# Nanobody variants against a thioredoxin-like fold protein

The starting design was a nanobody (VHH) modelled against a thioredoxin-like fold domain-containing protein from the Terrabacteria group, with all three CDR loops touching the target. All structures and binding effects here were computed, not measured, and may be mistaken.

Target sequence: MNIKLVQKIKLDGNSCRKSAKVLNELKELNLLDKIDEIIAADERQQSDSKGFDLAKKYNVSSAPFFIVEKEGTTKIYTAYYRFMKDVFNIIVSEEDEISEMMAQNPELDYI

Starting nanobody: EVQLVESGGGLVQPGGSLRLSCAASGFTISDYSLSWVRQAPGKGLEWIGRIAHGGDTDYNPSLKSLVTISRDNSKNTLYLQMNSLRAEDTATYYCARTIKISYDQIEPSDILIVYWGQGTTVTVSS

In silico complex, binder last:
């Protein structure tokens, strides 16, 4: 199983709030290094960014998202709580994820 | 407690081969991406390669023909096989739990080191 996380990097060079929160939660749970690759969807290099290419390939409209590859099968997770349950068998609060998305005004995490 | 203990270093002649071992404890190696990195005296860190927890390998292009990374999950041990050693391969070799950081198709990826061992020293000298 290979786990990739696509995060959005804003024009100022920082992760977007939702990407940063997901990374911080993974770090706090000691799960961050179960991620094999973190991939930038970088607004500063939008046409050349690997993260935007992958979002386009998988028809994903927001970051962060997860790409899970296992035995020739690929599954895309755009919901953090579903990824955590399916991959790590960990229940996380869906309300916290929704609250963070709403608090990201005026910067939107759309790709 | 997470521990990574490298072994198998020592003195080897130019053109020789060496196999390094990394014994892991406190975690299961098949659940993580593991890398070999090295540091020559007075130089920065150089990434050698990694094995993803799914088993796929990825190597530094300049070293790809000289090295092979493998693991034995039953022994919880990572290996680095090095061939055709040169004096410039003299370094301290570390194993590490790492995350690959990728930006675009052209830029080299970065490697984030989360845990690493004490290292084992390899000296290539006649």
């Amino acid at each position: 199983m290979n786990i990739k996380l696509v995060q959005k990097i804003k024009l100022d060079g920082n992760s977007c709030r939702k990407s940063a929160k997901v990374l911080n939660e993974l770090k706090e749970l000691n799960l961050l290094d179960k991620i094999d690759e973190i991939i930038a969807a970088d607004e500063r290099q939008q046409s050349d960014s690997k993260g935007f290419d992958l979002a386009k390939k998988y028809n994903v409209s927001s970051a962060p998202f997860f790409i899970v590859e296992k035995e020739g099968t690929t599954k895309i997770y755009t919901a953090y709580y579903r990824f955590m349950k399916d991959v790590f068998n960990i229940i996380v609060s869906e309300e916290d994820e929704i609250s963070e998305m709403m608090a990201q005004n005026p910067e939107l995490d759309y790709i | 407690e997470v521990q990574l203990v490298e072994s198998g270093g020592g003195l080897v002649q130019p053109g020789g081969s060496l196999r390094l071992s990394c014994a892991a404890s406190g975690f299961t190696i098949s659940d993580y991406s593991l890398s070999w990195v090295r540091q020559a005296p007075g130089k920065g860190l150089e990434w050698i390669g990694r094995i993803a927890h799914g088993g796929d390998t990825d190597y530094n292009p300049s070293l790809k023909s000289l090295v092979t990374i493998s693991r034995d999950n039953s022994k919880n041990t990572l290996y680095l096989q090095m061939n055709s050693l040169r004096a410039e391969d003299t370094a301290t070799y570390y194993c590490a739990r790492t995350i690959k950081i990728s930006y675009d198709q052209i830029e080299p990826s970065d490697i984030l080191i989360v845990y690493w061992g004490q290292g084992t020293t390899v000296t290539v000298s006649s």

Numbering is sequential along each chain and follows no antibody scheme. CDR3 ran alongside a target strand, with binder Lys100 and Ser102 making backbone hydrogen bonds to target Asp36, Ile38 and Ala40. CDR1 lay against the target loop carrying Asp33 and Lys34, and CDR2 met the target's N-terminus. Each design below added one mutation to the parent sequence, meaning the best design up to that point.

## Alanine in place of Tyr32

Alanine in place of Tyr32 in CDR1 made predicted binding much weaker. The tyrosine had rested against target Asp33 and Lys34, and without it the nanobody could not be placed reliably. A methyl group was probably too small to cover this loop.

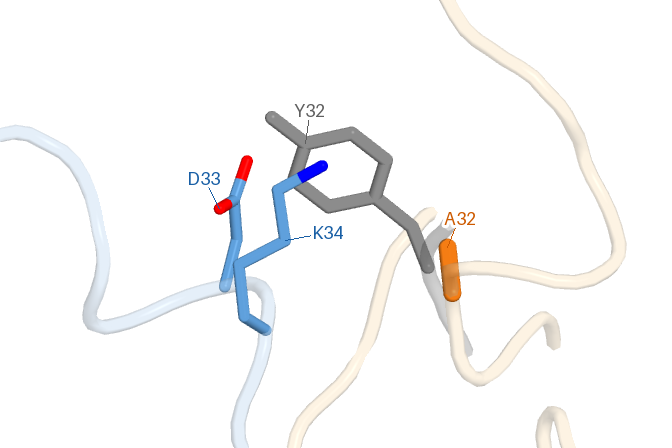
Alanine (orange) in place of binder Tyr32 (gray), with target Asp33 and Lys34 in blue. Here and below, any dashes link polar atoms that lie close in one sampled model; the discussion ignores those that don't recur across predictions.

## Serine in place of Asp31

With serine in place of Asp31 in CDR1, predicted affinity was essentially unchanged. The aspartate had formed a salt bridge with target Lys34, which serine only grazed. That charge pair apparently added little, as is common where water competes for both partners. Asp31 was kept.

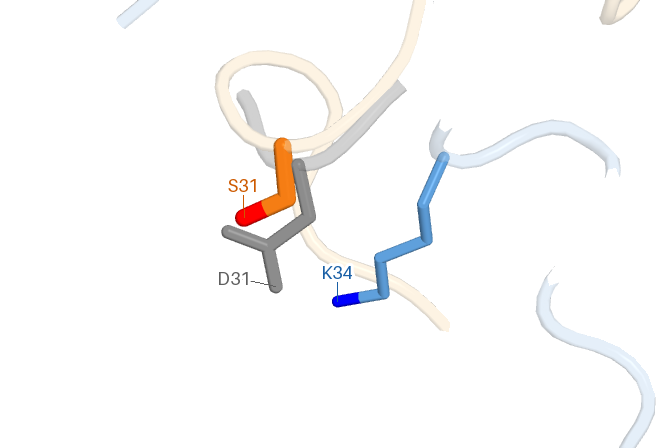
Serine in place of binder Asp31, beside target Lys34.

## Methionine in place of Ile99

The design with methionine in place of Ile99 in CDR3 came out far behind in the prediction. Isoleucine had nestled among target Leu32, Asp33, Glu37 and Ile38, whereas methionine gave no dependable binding arrangement. Both are hydrophobic, so the compact, branched shape probably mattered.

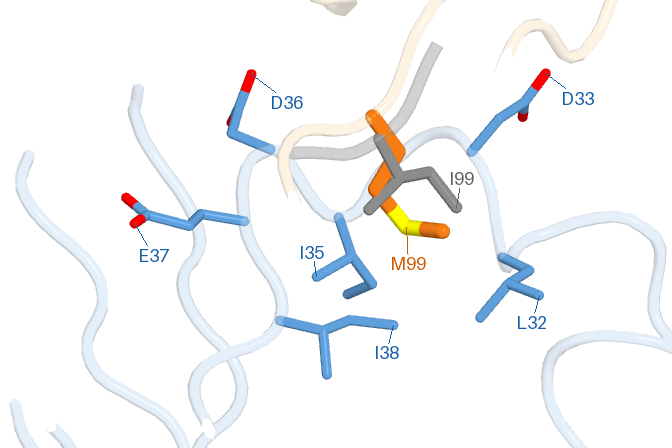
Methionine in place of binder Ile99, with target Leu32, Asp33, Glu37 and Ile38.

## Lysine in place of Arg50

Lysine in place of Arg50 in CDR2 gave a poorer predicted binder. Arginine had only brushed target Asp36 and Glu37, yet the lysine variant's position on the target was uncertain. Such light contacts did not explain the loss, though positive charge alone seemed insufficient.

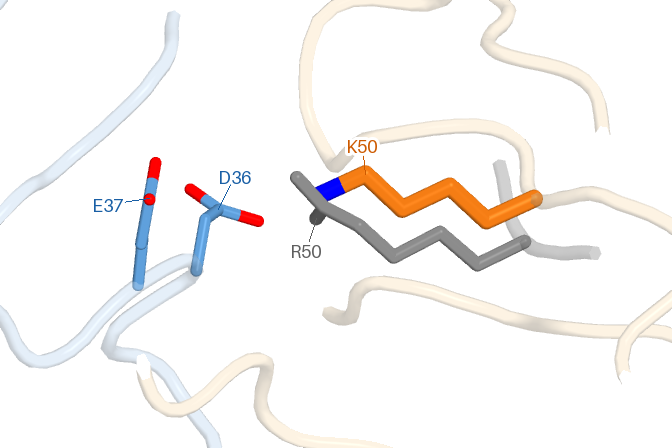
Lysine in place of binder Arg50, near target Asp36 and Glu37.

## Tyrosine in place of Ser102

The predicted effect of tyrosine in place of Ser102 in CDR3 was strongly negative. Serine had hydrogen-bonded to target Glu37 while its backbone paired with Ile38 and Ala40. No convincing complex emerged with tyrosine, whose ring may have been too bulky for such closely paired backbones.

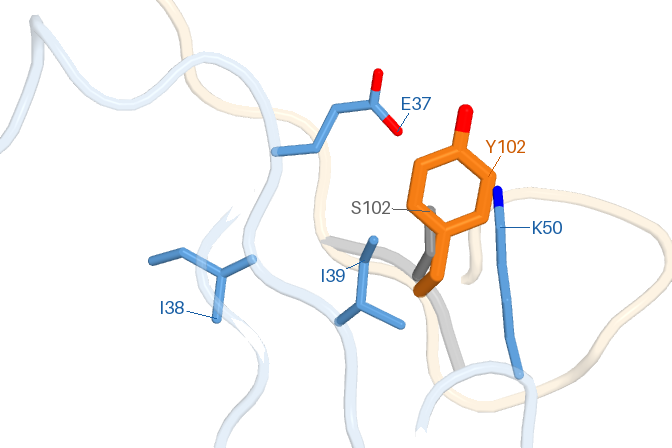
Tyrosine in place of binder Ser102, with target Glu37, Ile38, Ile39 and Lys50.

## Asparagine in place of Gly54

Predicted affinity was lower with asparagine in place of Gly54 in CDR2. Glycine had shared a backbone hydrogen bond with target Met1, and the variant had no well-defined placement. The loop may depend on glycine's small size or unusual backbone freedom.

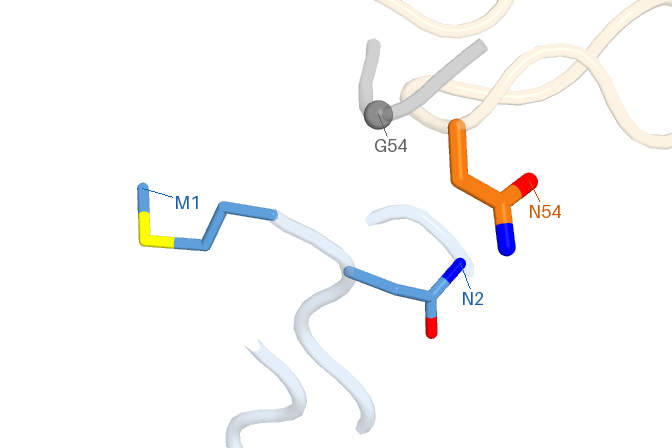
Asparagine in place of binder Gly54, beside target Met1 and Asn2.

## Threonine in place of His53

Threonine in place of His53 in CDR2 weakened predicted binding. Histidine had lain against target Met1, Ile3 and Asp36, hydrogen-bonding to Asp36 and the Met1 backbone. The new complex was too uncertain to interpret, but threonine was plausibly too short to span that patch.

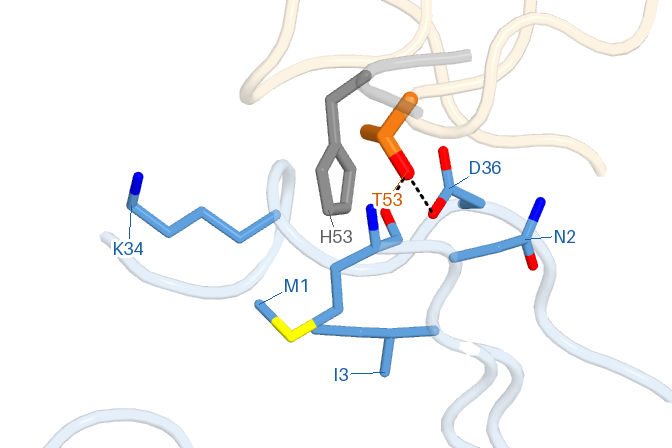
Threonine in place of binder His53, with target Met1, Ile3 and Asp36.

## Glutamate in place of Tyr32

Glutamate in place of Tyr32 produced a far poorer predicted binder. The ring that had covered target Asp33 and Lys34 was gone, and no trustworthy complex remained. Repulsion from Asp33 may have contributed, but the similar result with alanine pointed to the missing aromatic surface.

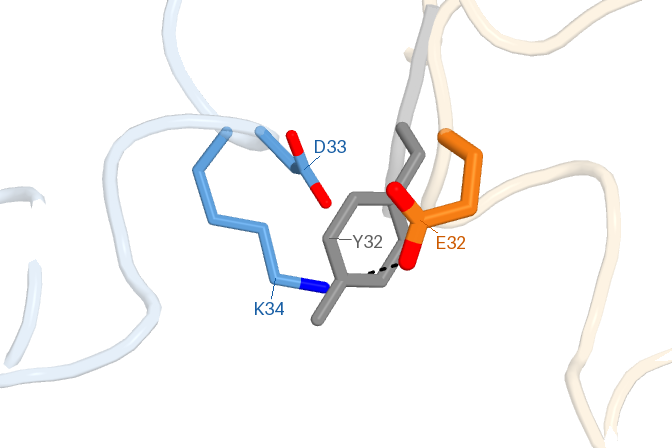
Glutamate in place of binder Tyr32, beside target Asp33 and Lys34.

## Arginine in place of His53

Arginine in place of His53 came out ahead in the prediction, and this design became the parent sequence. Arginine preserved the packing against target Met1, Ile3 and Asp36 and the hydrogen bond to the Met1 backbone, and added another to the Lys34 backbone. Its longer reach apparently outweighed the loss of two hydrogen bonds: histidine's side-chain bond to target Asp36, and the one between binder Gly54 and target Met1.

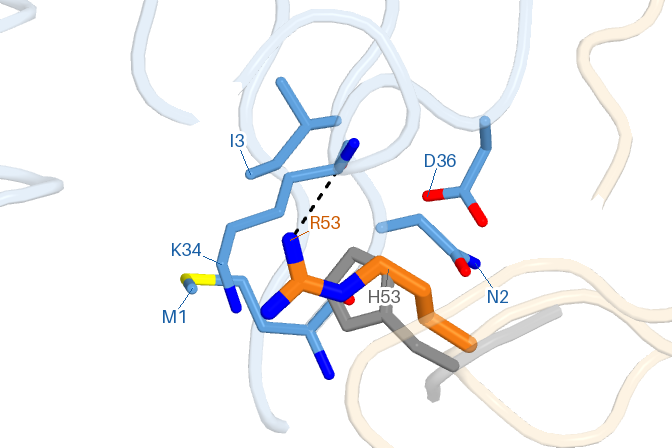
Arginine in place of binder His53, with target Met1, Ile3, Lys34 and Asp36.

## Serine in place of Arg50

Serine in place of Arg50 had a negative predicted effect. The faint contact with target Asp36 and Glu37 disappeared, and neighbouring interactions shifted. Target Asp36 gained a hydrogen bond from binder Ser33 and a salt bridge with binder Arg53, while the backbones of binder Arg53 and Gly54 lost their bonds to target Asp36 and Asn2, respectively. Together with the lysine result, this suggested that Arg50 helped position CDR2.

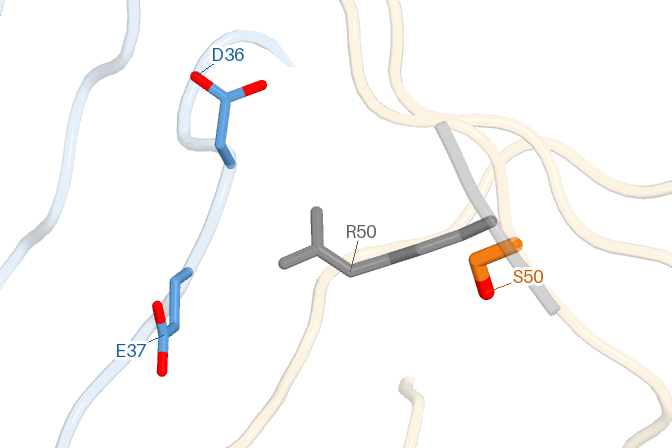
Serine in place of binder Arg50, near target Asp36 and Glu37.

## Asparagine in place of Gly54, alongside Arg53

In the parent sequence carrying Arg53, asparagine in place of Gly54 made predicted affinity much lower. Here the glycine backbone had hydrogen-bonded to target Asn2, whereas asparagine scarcely met Met1 or Asn2. Binder Ile101 also lost contact with target Ile38, suggesting that the disturbance spread to CDR3.

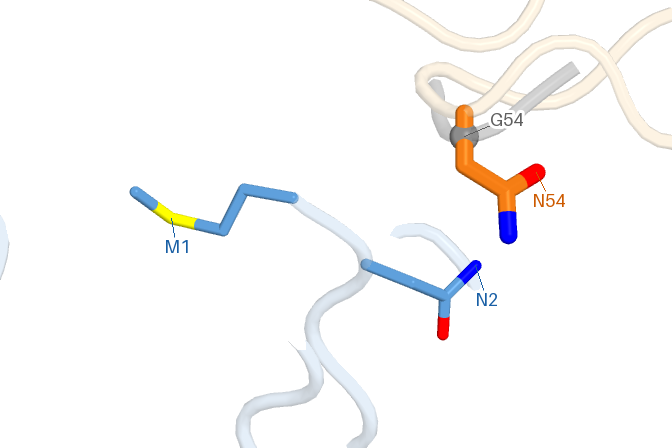
Asparagine in place of binder Gly54, with target Met1 and Asn2.

## Serine in place of Ile106

Serine in place of Ile106 in CDR3 gave a better predicted binder and was carried forward. Neither residue touched the target consistently, so the contacts did not explain the gain. An effect on the loop's shape was one possibility.

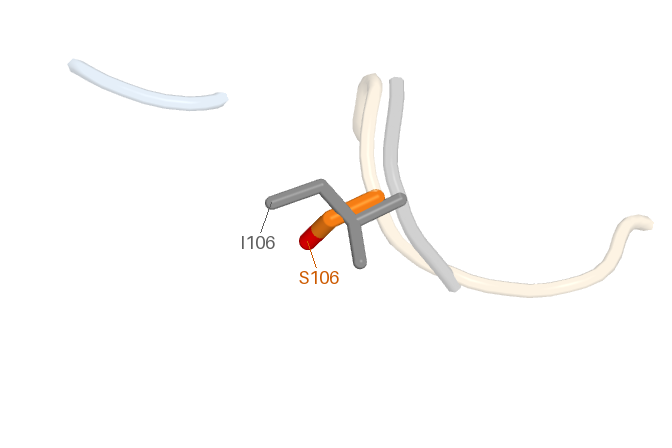
Serine in place of binder Ile106, with no target residue close enough to show.

## Threonine in place of Arg53

Predicted binding was much weaker with threonine in place of Arg53. Threonine hydrogen-bonded to target Asp36 and the Met1 backbone, but lost the packing against Met1 and Ile3 and the bond to the Lys34 backbone. Reach seemed to matter more than relieving the closeness of arginine's positive charge to target Lys34.

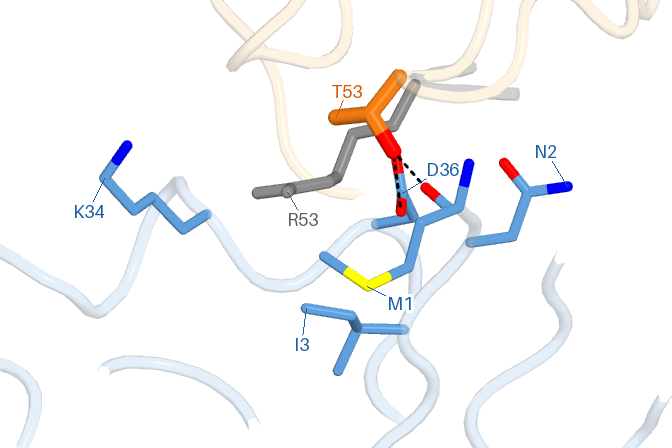
Threonine in place of binder Arg53, with target Met1, Ile3, Lys34 and Asp36.

## Tryptophan in place of Tyr103

Tryptophan in place of Tyr103 in CDR3 came out about level in the prediction and was not adopted. The backbone hydrogen bond with target Lys50 persisted, the larger ring reached target Ile9 and Ala40, and binder Ile99 gained contact with target Glu37. The extra packing brought no evident benefit.

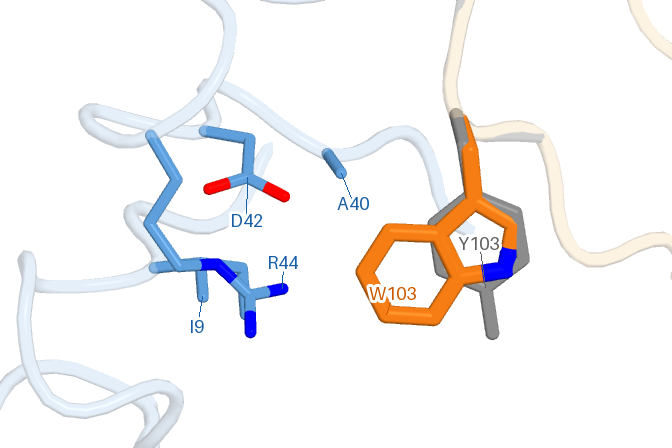
Tryptophan in place of binder Tyr103, with target Ile9, Ala40, Asp42 and Arg44.

## Tyrosine in place of Asp104

With tyrosine in place of Asp104 in CDR3, predicted affinity was much higher, and the design became the parent sequence. Aspartate had sat against target Asp48, another acid. Tyrosine hydrogen-bonded to target Asp42 and lay across Asp42, Gln45 and Asp48. Nearby, binder Ser102, Tyr103 and Gln105 gained contacts with target Lys50, Ala40 and Asp48, respectively. A neutral ring able to donate a hydrogen bond probably suited this acidic patch better than a negative charge.

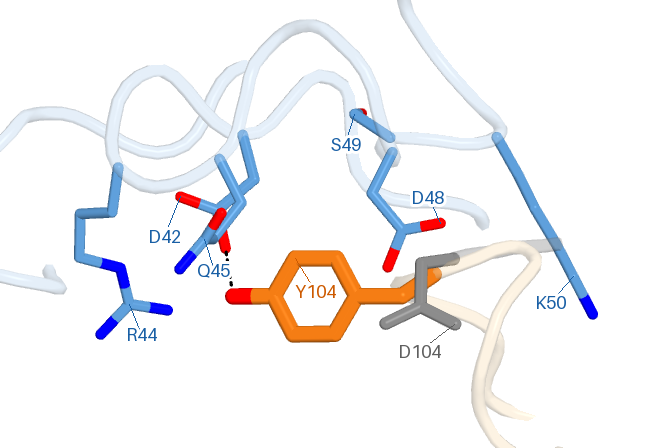
Tyrosine in place of binder Asp104, with target Asp42, Gln45 and Asp48.

## Phenylalanine in place of Tyr103

The predicted effect of phenylalanine in place of Tyr103 was neutral, and tyrosine stayed. Both residues touched target Ala40 and made the backbone hydrogen bond with Lys50, so the hydroxyl appeared dispensable.

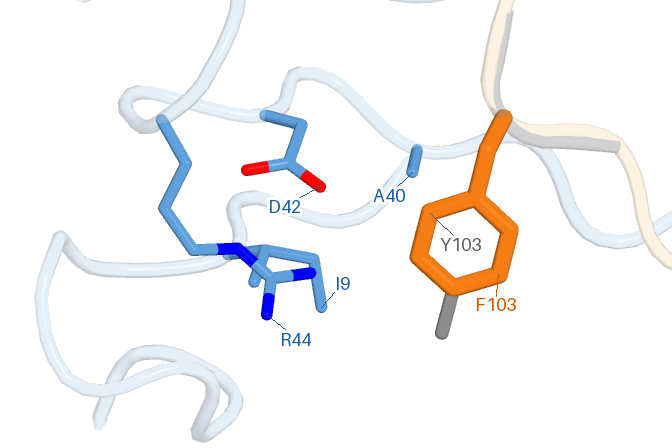
Phenylalanine in place of binder Tyr103, with target Ile9, Ala40, Asp42 and Arg44.

## Glycine in place of Tyr104

Glycine in place of Tyr104 came out behind in the prediction. The ring's packing and its hydrogen bond to target Asp42 gave way to glancing contact with Asp48, Ser49 and Lys50. Binder Tyr103 also lost contact with target Ala40, and binder Ser109 lost its hydrogen bond to target Lys50. Tyrosine therefore seemed to contribute more than the absence of a negative charge.

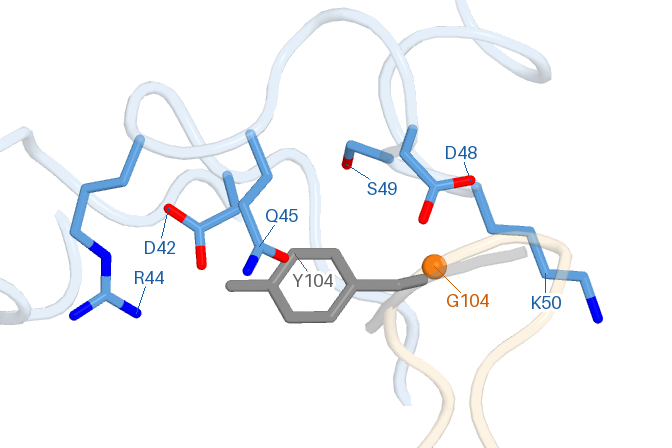
Glycine in place of binder Tyr104, with target Asp42, Gln45, Asp48 and Lys50.

## The final design

The best design carried arginine in place of His53, tyrosine in place of Asp104 and serine in place of Ile106. It was a far better predicted binder than the start, and its interface was modelled with confidence. In this complex, binder Ser106 also hydrogen-bonded to target Asp48.

Final nanobody: EVQLVESGGGLVQPGGSLRLSCAASGFTISDYSLSWVRQAPGKGLEWIGRIARGGDTDYNPSLKSLVTISRDNSKNTLYLQMNSLRAEDTATYYCARTIKISYYQSEPSDILIVYWGQGTTVTVSS

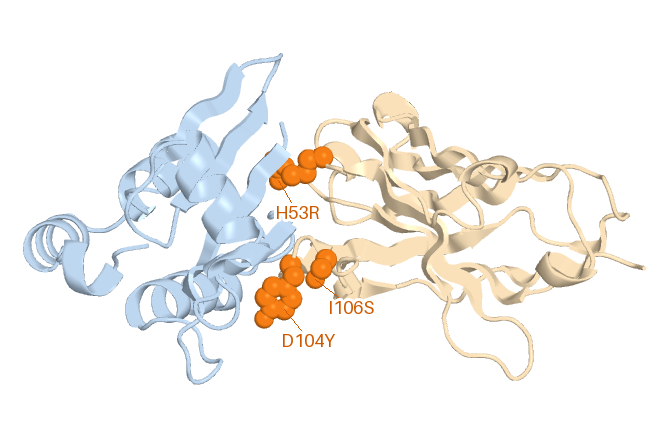
The final complex, with the target pale blue, the binder pale orange and the side chains that differ from the start as orange spheres.

## What this target wants from a binder

The predictions favored a CDR3 backbone paired with the target strand at Ile38 and Ala40, supported by a branched isoleucine at binder position 99 and a small serine at 102. Around that core, they favored tyrosine at binder position 32 over target Asp33 and Lys34, a long hydrogen-bond donor such as arginine at 53 beside the target's N-terminus, and tyrosine at 104 against target Asp42 and Asp48. Binder Arg50, Gly54 and Ser106 were also preferred, possibly for their effects on loop shape.

Binder position 31 tolerated serine, and 103 accepted each aromatic residue tried. The predictions argued against removing the ring at 32 or 104, shortening the side chain at 53, replacing Arg50, adding bulk at 54 or 102, and substituting flexible methionine at 99.